# Nanobody substitutions at the interface with a DUF2922 protein

A phenylalanine in a loop just beyond a helix is the most distinctive residue of this site on a DUF2922 domain-containing protein from Bacillales. The binder is a nanobody, numbered sequentially along its chain. All structures and effects on binding are computed estimates, and none has been measured.

Target sequence: MAKTLELNFMTETGKVSRLAIDNPKEPIDQAVVKQSMEQIIASNAFHSPNGNYTAVESARVIERNVTDYEIV

Starting nanobody: QVKLQESGGGLVQPGESLTLSCAVSVRGYSINILGWYRQAPGKQREMVASILSNGLIVYLDSVKGRFTVSRDNTKNTVKLQMNSLKPEDTAIYYCNANVRKSYGYENYWGQGTQVTVSS

Backbone model:
């Protein structure tokens, strides 16, 4: 199953903005994730409707599993 | 000493594909991020796809599964493969290089290439 790494950032307005990475390289190292998020912030290359990213807020890995039940 | 030249834009029909290419020349600096942005008339410029120096790739949610960014370090080229194009993808597409300077980072932009997806 494919996983998604969600990166959440504080922005200039104080609202949270998200970037998502599909199929992140595993194992996911928390320190590498934090370093990547800090690189994104320092670059000032990423913009949102709420302004530039200002701080790391959180990160999460999402794995969606679906079990289908046939109702006959 | 940073030069960016885009190519590959054009007029296409919905559902068709285009490949954008950017020739990147950076001398004396380390590249932090390479990527593509776009700007439609009346809208803010938005990130489409970016490659960080550690190889992490980030996409705009609306292009995931349709667009693929890649980098050829030997040719100093970054490409954007755009599949399943939609009218809402119509914009000027800009190549971006974010470079490490002695006291921070600086963004450089190409002149842009027009992508038009007719309805």
């Amino acid at each position: 199953m494919a996983k998604t790494l969600e990166l959440n950032f504080m922005t200039e307005t104080g609202k949270v903005s998200r970037l998502a990475i599909d199929n992140p390289k595993e194992p996911i190292d928390q320190a590498v994730v934090k370093q990547s998020m800090e690189q994104i912030i320092a670059s000032n290359a990423f913009h949102s409707p709420n302004g530039n990213y200002t701080a790391v807020e959180s990160a999460r890995v999402i794995e969606r599993n679906v079990t289908d039940y046939e109702i006959v | 000493q940073v030069k960016l030249q885009e190519s590959g834009g054009g007029l296409v029909q919905p559902g068709e594909s285009l490949t954008l290419s950017c020739a990147v020349s950076v001398r004396g600096y380390s590249i932090n991020i390479l990527g593509w942005y776009r700007q439609a008339p009346g809208k803010q410029r938005e990130m489409v796809a970016s490659i960080l120096s550690n190889g992490l790739i980030v996409y705009l949610d609306s292009v995931k599964g349709r667009f693929t960014v890649s980098r050829d370090n030997t040719k100093n080229t970054v490409k954007l493969q755009m599949n399943s194009l939609k009218p809402e993808d119509t914009a000027i597409y800009y190549c971006n290089a974010n470079v490490r300077k002695s006291y921070g980072y600086e963004n450089y932009w190409g002149q842009g290439t027009q992508v038009t997806v007719s309805s």

Initially, nanobody Ile33, Met47 and Ser50 surround that phenylalanine, Phe46. CDR2 spans the target's helix and a strand, while CDR3 meets the end of the helix. Every substitution is in the nanobody, and each variant is built on and compared with the current lead, the best design so far.

## CDR2 and CDR3 along the helix

The first variant changes leucine 52 to isoleucine, leucine 56 to alanine and isoleucine 57 to phenylalanine, all in CDR2. Leu52 packs against target Ser36, Gln39 and Ile40, while Leu56 contacts target Ile21 and Ile57 grazes it. The set seems unfavorable to predicted binding. No reliable pose emerges, so any explanation is tentative, but alanine may be too small to reach Ile21.

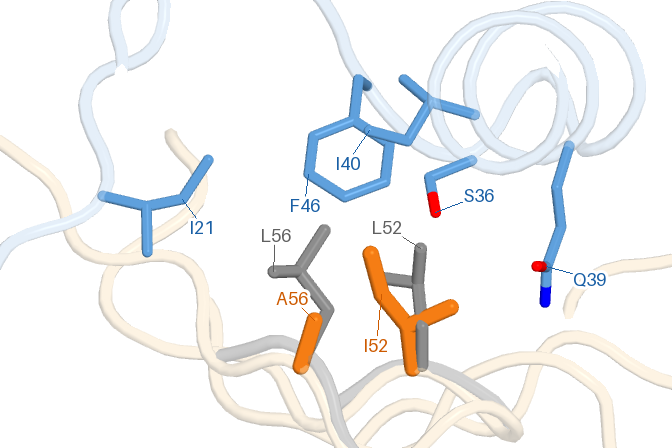
Leucine 52 to isoleucine and leucine 56 to alanine, overlaid on the earlier pose near target Ile21, Ser36, Gln39 and Ile40, with old side chains gray, new ones orange and target residues blue. Throughout, dashed lines are the polar contacts of just the one model drawn; the discussion ignores those that don't recur across predictions.

Here leucine 56 to tryptophan is examined with asparagine 98 to histidine, in CDR3. Leu56 touches target Ile21, and Asn98 packs against target Ser43 and Ala45, hydrogen bonding to the Ser43 backbone. Predicted binding is greatly enhanced, and this variant becomes the current lead. Trp56 lies among target Leu5, Ile21, Pro24, Lys25, Ile28, Val32, Val33 and Ser36 and hydrogen bonds to the Lys25 backbone. His98 contacts target Ala42 and Ser43. The indole plausibly fills a largely nonpolar pocket that leucine only borders, although the two substitutions are not separated.

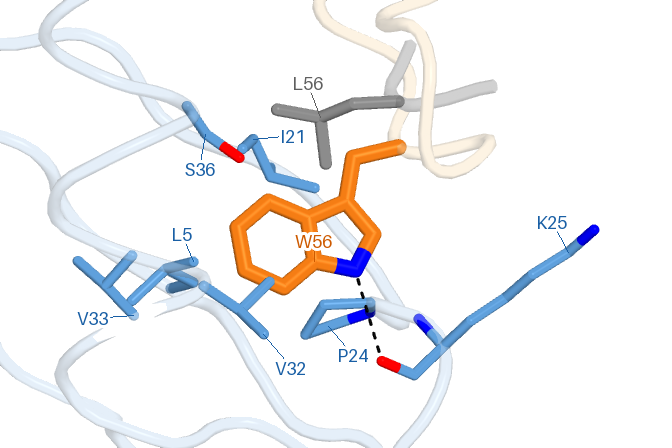
Leucine 56 to tryptophan, with target Leu5, Ile21, Pro24, Lys25, Val32, Val33 and Ser36.

Leucine 52 to tyrosine is paired with asparagine 107 to glutamine. In the current lead, Leu52 rests on target Ile40 and Asn107 hydrogen bonds to the target's Ser43 backbone. Modelled recognition is far poorer, and the nanobody cannot be placed with confidence. Tyrosine may crowd the helix, or the longer glutamine may misplace its amide.

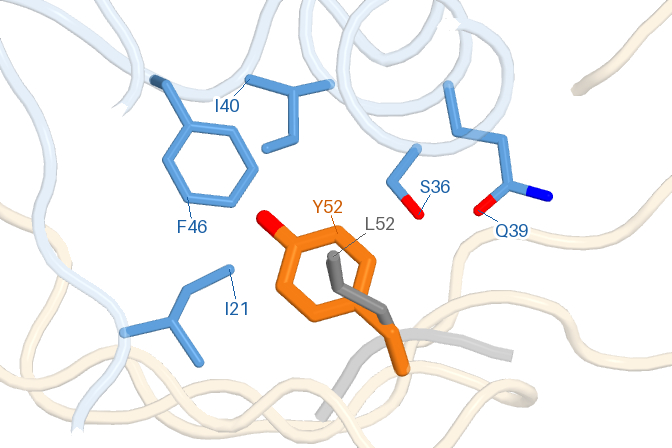
Leucine 52 to tyrosine, overlaid on the earlier pose near target Ser36, Gln39, Ile40 and Phe46.

## CDR1 and its neighbors near target Gln39

Asparagine 32, in CDR1, packs against target Gln39 and hydrogen bonds to it. After asparagine 32 to proline, predicted binding is much stronger, and the substitution is carried forward. Pro32 keeps the packing without the hydrogen bond. Nanobody Ile33 trades target Gln39, Ile40 and Phe46 for Ala45, while nanobody Val58 gains Phe46 and His98 gains Ala45. These shifts do not clearly explain so large a gain, but proline may hold CDR1 in a suitable conformation.

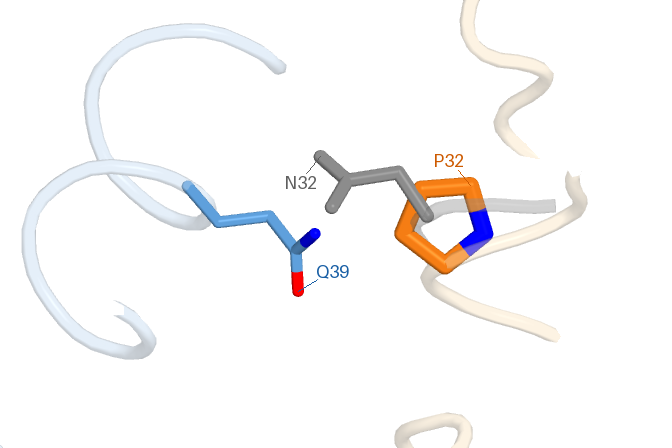
Asparagine 32 to proline, with target Gln39.

Proline 32 to asparagine and tryptophan 56 to leucine are combined with tyrosine 105 to histidine, in CDR3. Pro32 touches target Gln39, Trp56 occupies the pocket, and Tyr105 lies across target Gln39, Ala42 and Ser43. The combination appears highly unfavorable to computed binding. The pose becomes uncertain, perhaps because loop restraint and pocket filling are surrendered together.

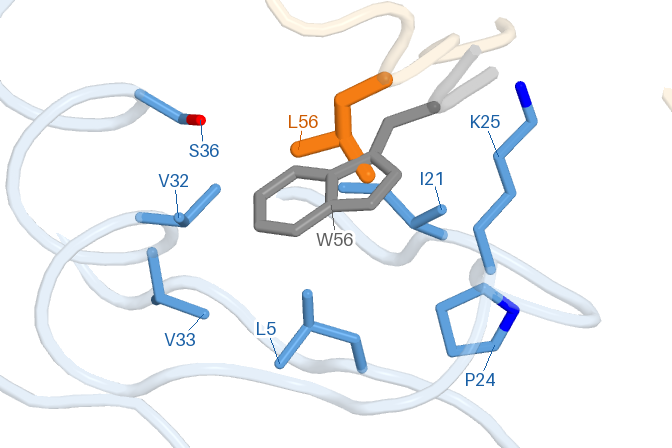
Tryptophan 56 to leucine, with target Leu5, Ile21, Pro24, Lys25, Val32, Val33 and Ser36.

Another variant changes proline 32 to threonine, asparagine 54 to glutamate and tyrosine 105 to glutamate. Pro32 and Tyr105 sit on the target helix, while Asn54 only brushes target Lys25, Val32 and Ser36. Predicted binding is sharply diminished. Thr32 still meets Gln39, and Glu54 packs against Val32 and hydrogen bonds to Ser36, but Glu105 merely grazes Ala42. The new hydrogen bond presumably cannot offset the loss of proline and of packing at 105.

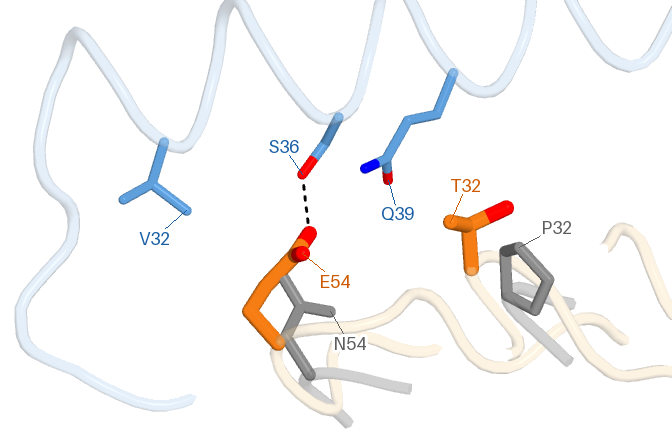
Asparagine 54 to glutamate and proline 32 to threonine, with target Val32, Ser36 and Gln39.

In the isoleucine 33 to leucine variant, which replaces a CDR1 side chain resting on target Ala45, modelled recognition is poorer. Leu33 contacts target Phe46 instead. Nanobody His98 gains target Ser43, and Tyr105 loses target Gln39. These exchanges offer no clear cause, and the effect may depend on the surrounding side chains.

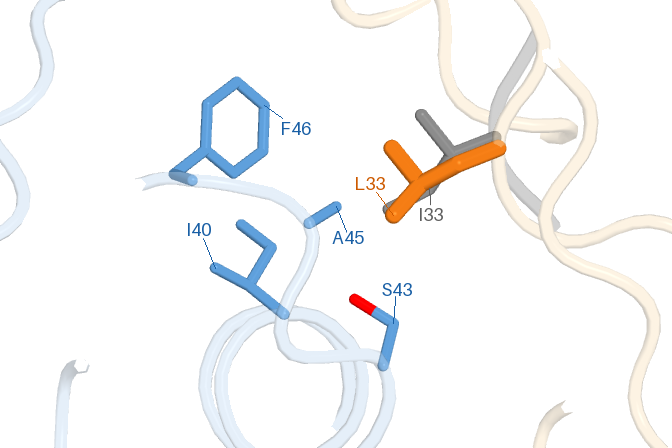
Isoleucine 33 to leucine, with target Ile40, Ser43, Ala45 and Phe46.

## The helix end and the Phe46 loop

Tyrosine 105 covers target Gln39, Ala42 and Ser43. Predicted binding after tyrosine 105 to methionine is about the same, and the current lead stands. Met105 covers the same residues, suggesting that a long nonpolar chain can replace the ring. Nanobody His98 gains packing and a backbone hydrogen bond at Ser43, while Ile33 loses target Ala45.

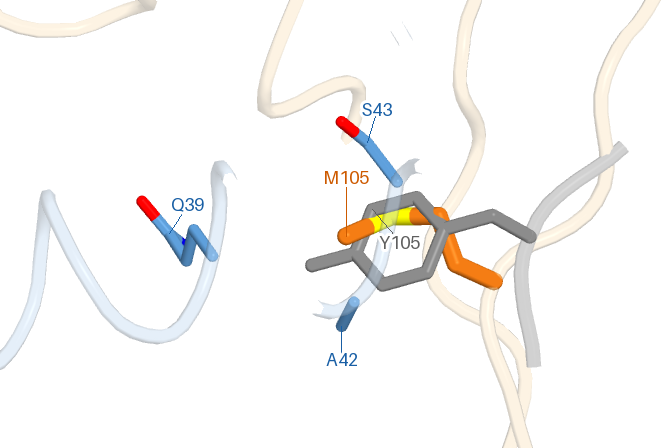
Tyrosine 105 to methionine, with target Gln39, Ala42 and Ser43.

Asparagine 54 to leucine, isoleucine 57 to phenylalanine and valine 58 to asparagine are introduced together. Asn54 lightly touches the target around Ser36, Ile57 skims target Ala20, Ile21 and Asp22, and Val58 packs against target Phe46. The set seems strongly unfavorable to predicted binding and yields no dependable pose. A polar amide may be a poor neighbor for Phe46, though the other substitutions could contribute.

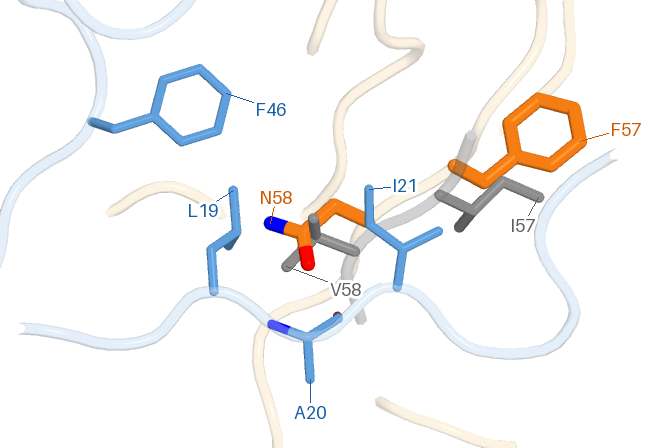
Valine 58 to asparagine and isoleucine 57 to phenylalanine, with target Leu19, Ala20, Ile21 and Phe46.

Here proline 32 to serine, isoleucine 33 to phenylalanine and tyrosine 105 to arginine are examined. The old residues contact target Gln39, Ala45 and the helix end, respectively. Computed binding is greatly diminished. Phe33 spreads across target Gln39, Ile40, Ser43 and Phe46, but Ser32 has no persistent contact and Arg105 keeps only target Ala42. Broader packing at 33 apparently fails to compensate, and the ring may itself disturb the fit.

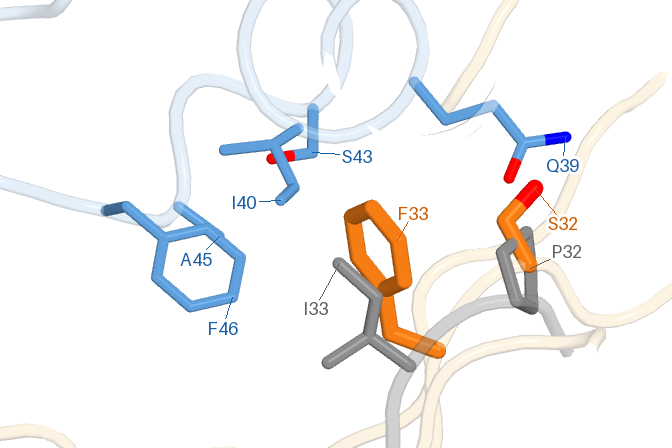
Isoleucine 33 to phenylalanine and proline 32 to serine, with target Gln39, Ile40, Ser43, Ala45 and Phe46.

In the tyrosine 105 to serine variant, which removes the ring from target Gln39, Ala42 and Ser43, predicted recognition is poorer. Ser105 scarcely reaches Ala42, and nanobody Ile33 shifts from target Ala45 to Ile40 and Phe46. Serine is probably too short to cover this part of the helix.

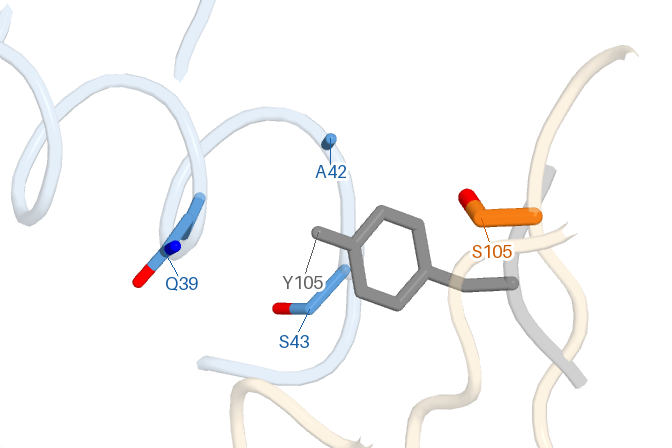
Tyrosine 105 to serine, with target Gln39, Ala42 and Ser43.

Isoleucine 57 to tryptophan accompanies histidine 98 to tyrosine and tyrosine 105 to leucine. Ile57 skims the target strand, His98 contacts target Ala45, and Tyr105 covers the helix end. Modelled binding afterward is much weaker. Trp57 hydrogen bonds to the target's Asp22 backbone, Tyr98 contacts Ser43 and Ala45, and Leu105 keeps target Ala42 and Ser43 but misses Gln39. The contacts do not account for a loss this large.

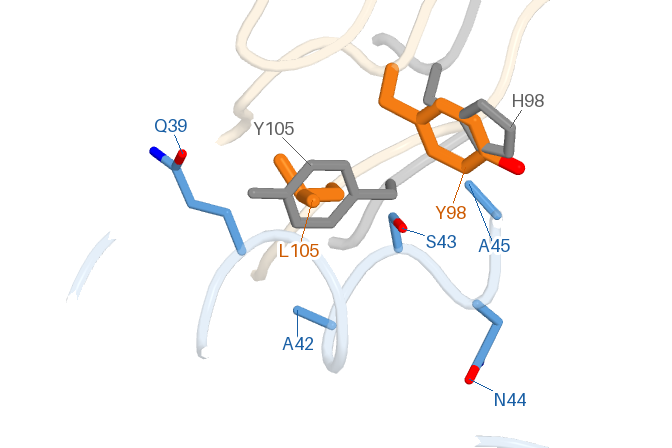
Tyrosine 105 to leucine and histidine 98 to tyrosine, with target Gln39, Ala42, Ser43 and Ala45.

Proline 32 to tyrosine and tyrosine 105 to glutamate replace residues that both pack against target Gln39. The pair appears very unfavorable to predicted binding. Tyr32 reaches target Gln39 and Ser43, but Glu105 makes only marginal contact with target Ala42 and Ser43. Tyrosine cannot restrain the backbone as proline does, and a carboxylate probably suits this uncharged patch poorly.

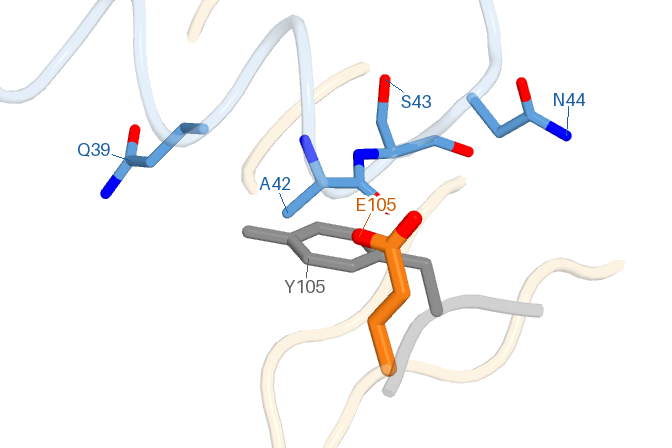
Tyrosine 105 to glutamate, with target Gln39, Ala42, Ser43 and Asn44.

## The pocket, the strand and the rim

Leucine 52 to aspartate is examined with tryptophan 56 to isoleucine. Leu52 now only brushes target Ser36, Gln39 and Ile40, whereas Trp56 fills the pocket. Predicted binding is severely diminished, with no trustworthy pose. Isoleucine lacks the indole's reach and its hydrogen-bond donor, and aspartate would put a charge beside nonpolar Ile40, so either could be responsible.

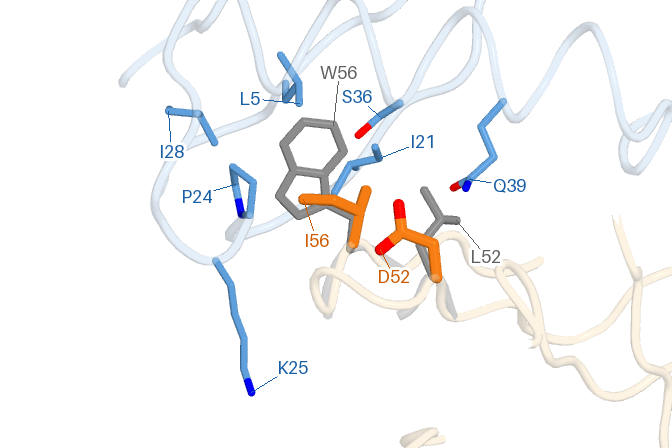
Tryptophan 56 to isoleucine and leucine 52 to aspartate, overlaid on the earlier pose near target Leu5, Ile21, Pro24, Lys25, Ser36 and Gln39.

A further variant changes isoleucine 57 to arginine and histidine 98 to asparagine. Ile57 lies loosely along target Ala20, Ile21 and Asp22, and His98 touches target Ala45. Computed recognition is far poorer. Arg57 forms a backbone-to-backbone hydrogen bond with Asp22 but no salt bridge, and Asn98 retains Ala45. The cause is not evident from these contacts.

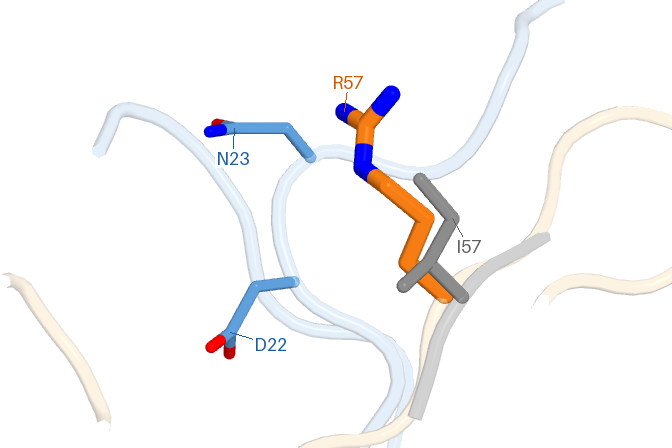
Isoleucine 57 to arginine, with target Asp22 and Asn23.

Isoleucine 33 contacts target Ala45, and tyrosine 105 contacts target Gln39, Ala42 and Ser43. After isoleucine 33 to glutamate and tyrosine 105 to valine, predicted binding is much weaker and the pose is unresolved. Burying a charge near target Ala45 and Phe46 is probably costly, and valine may be too short for the helix patch.

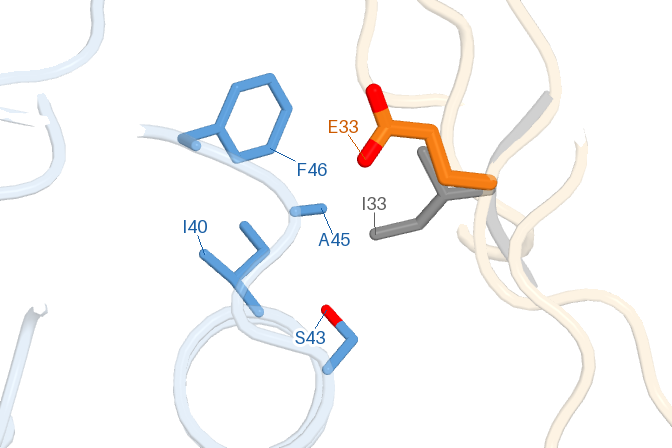
Isoleucine 33 to glutamate, overlaid on the earlier pose near target Ile40, Ser43, Ala45 and Phe46.

Glycine 28, in CDR1, makes no lasting contact with the target. Glycine 28 to aspartate seems inconsequential for predicted binding and is not retained. Asp28 likewise stays clear, consistent with a position outside the interface.

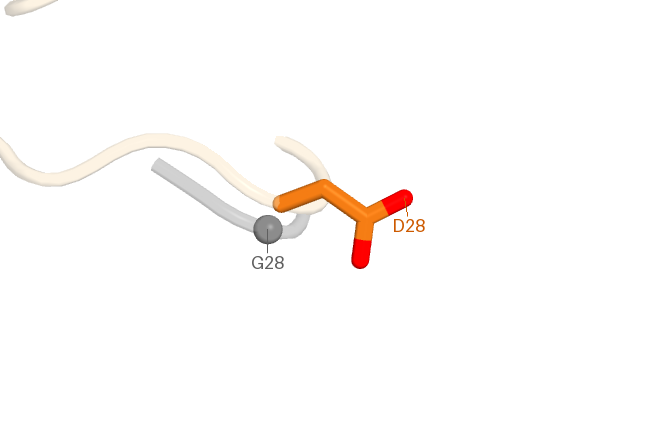
Glycine 28 to aspartate, with no target residue close enough to be drawn.

Here isoleucine 33 to leucine, isoleucine 57 to tyrosine and tyrosine 105 to methionine are combined. Ile33 touches target Ala45, Ile57 skims the strand, and Tyr105 covers the helix end. Predicted binding is enhanced, and all three substitutions are kept. Leu33 meets target Phe46, Tyr57 hydrogen bonds to the target's Asp22 backbone, and Met105 preserves the packing on target Gln39, Ala42 and Ser43. Nanobody His98 adds packing and a backbone hydrogen bond at Ser43. Alone, Leu33 is unfavorable and Met105 neutral, so the gain may reflect Tyr57 or cooperation among them. The Asp22 bond is not sufficient, since the Trp57 and Arg57 variants also make one.

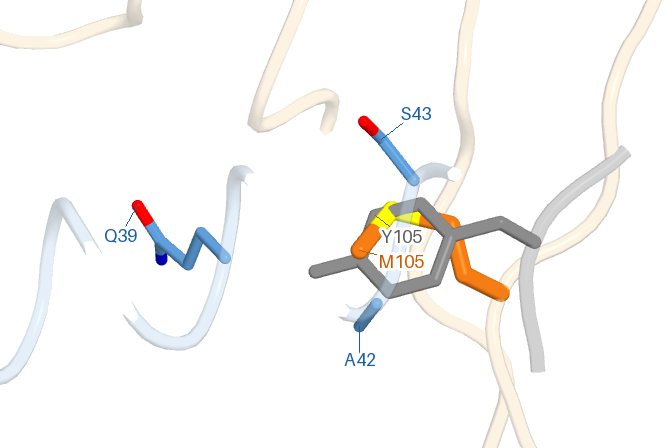
Tyrosine 105 to methionine, with target Gln39, Ala42 and Ser43.

## The whole interface

This last variant is the best overall, with a confidently modelled interface and far better predicted binding than the starting nanobody. It differs from the start by Pro32, Leu33, Trp56, Tyr57, His98 and Met105.

Final nanobody: QVKLQESGGGLVQPGESLTLSCAVSVRGYSIPLLGWYRQAPGKQREMVASILSNGWYVYLDSVKGRFTVSRDNTKNTVKLQMNSLKPEDTAIYYCNAHVRKSYGMENYWGQGTQVTVSS

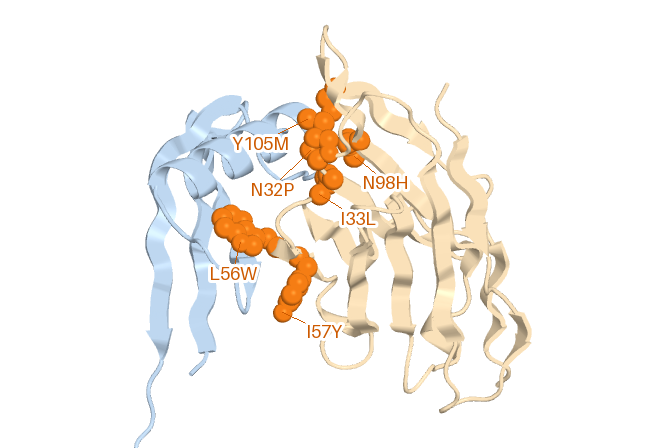
The final complex, with the target pale blue, the nanobody pale orange and side chains that differ from the start as orange spheres.

The predictions favor tryptophan at nanobody position 56, filling the pocket between target Ile21 and the helix and bonding to the Lys25 backbone, although it is never tested alone. They favor proline at 32, beside target Gln39, and tyrosine or methionine at 105, across target Gln39, Ala42 and Ser43. Histidine at 98 and tyrosine at 57 supply hydrogen bonds to the target backbone, with less certain individual value. Target Phe46 is best served by mostly nonpolar neighbors, here nanobody Leu33, Met47, Ser50 and Val58, with leucine at 33 favored only in combination. Nanobody Leu52 rests on target Ile40, Asn54 hydrogen bonds to target Ser36, and Lys64 forms a salt bridge with target Asp22.

The predictions disfavor a short side chain at 105. On the weaker evidence of combined substitutions, they also argue against shrinking Trp56, replacing Pro32 or Leu52, placing a polar residue at 58, and introducing charge at 33 or 105.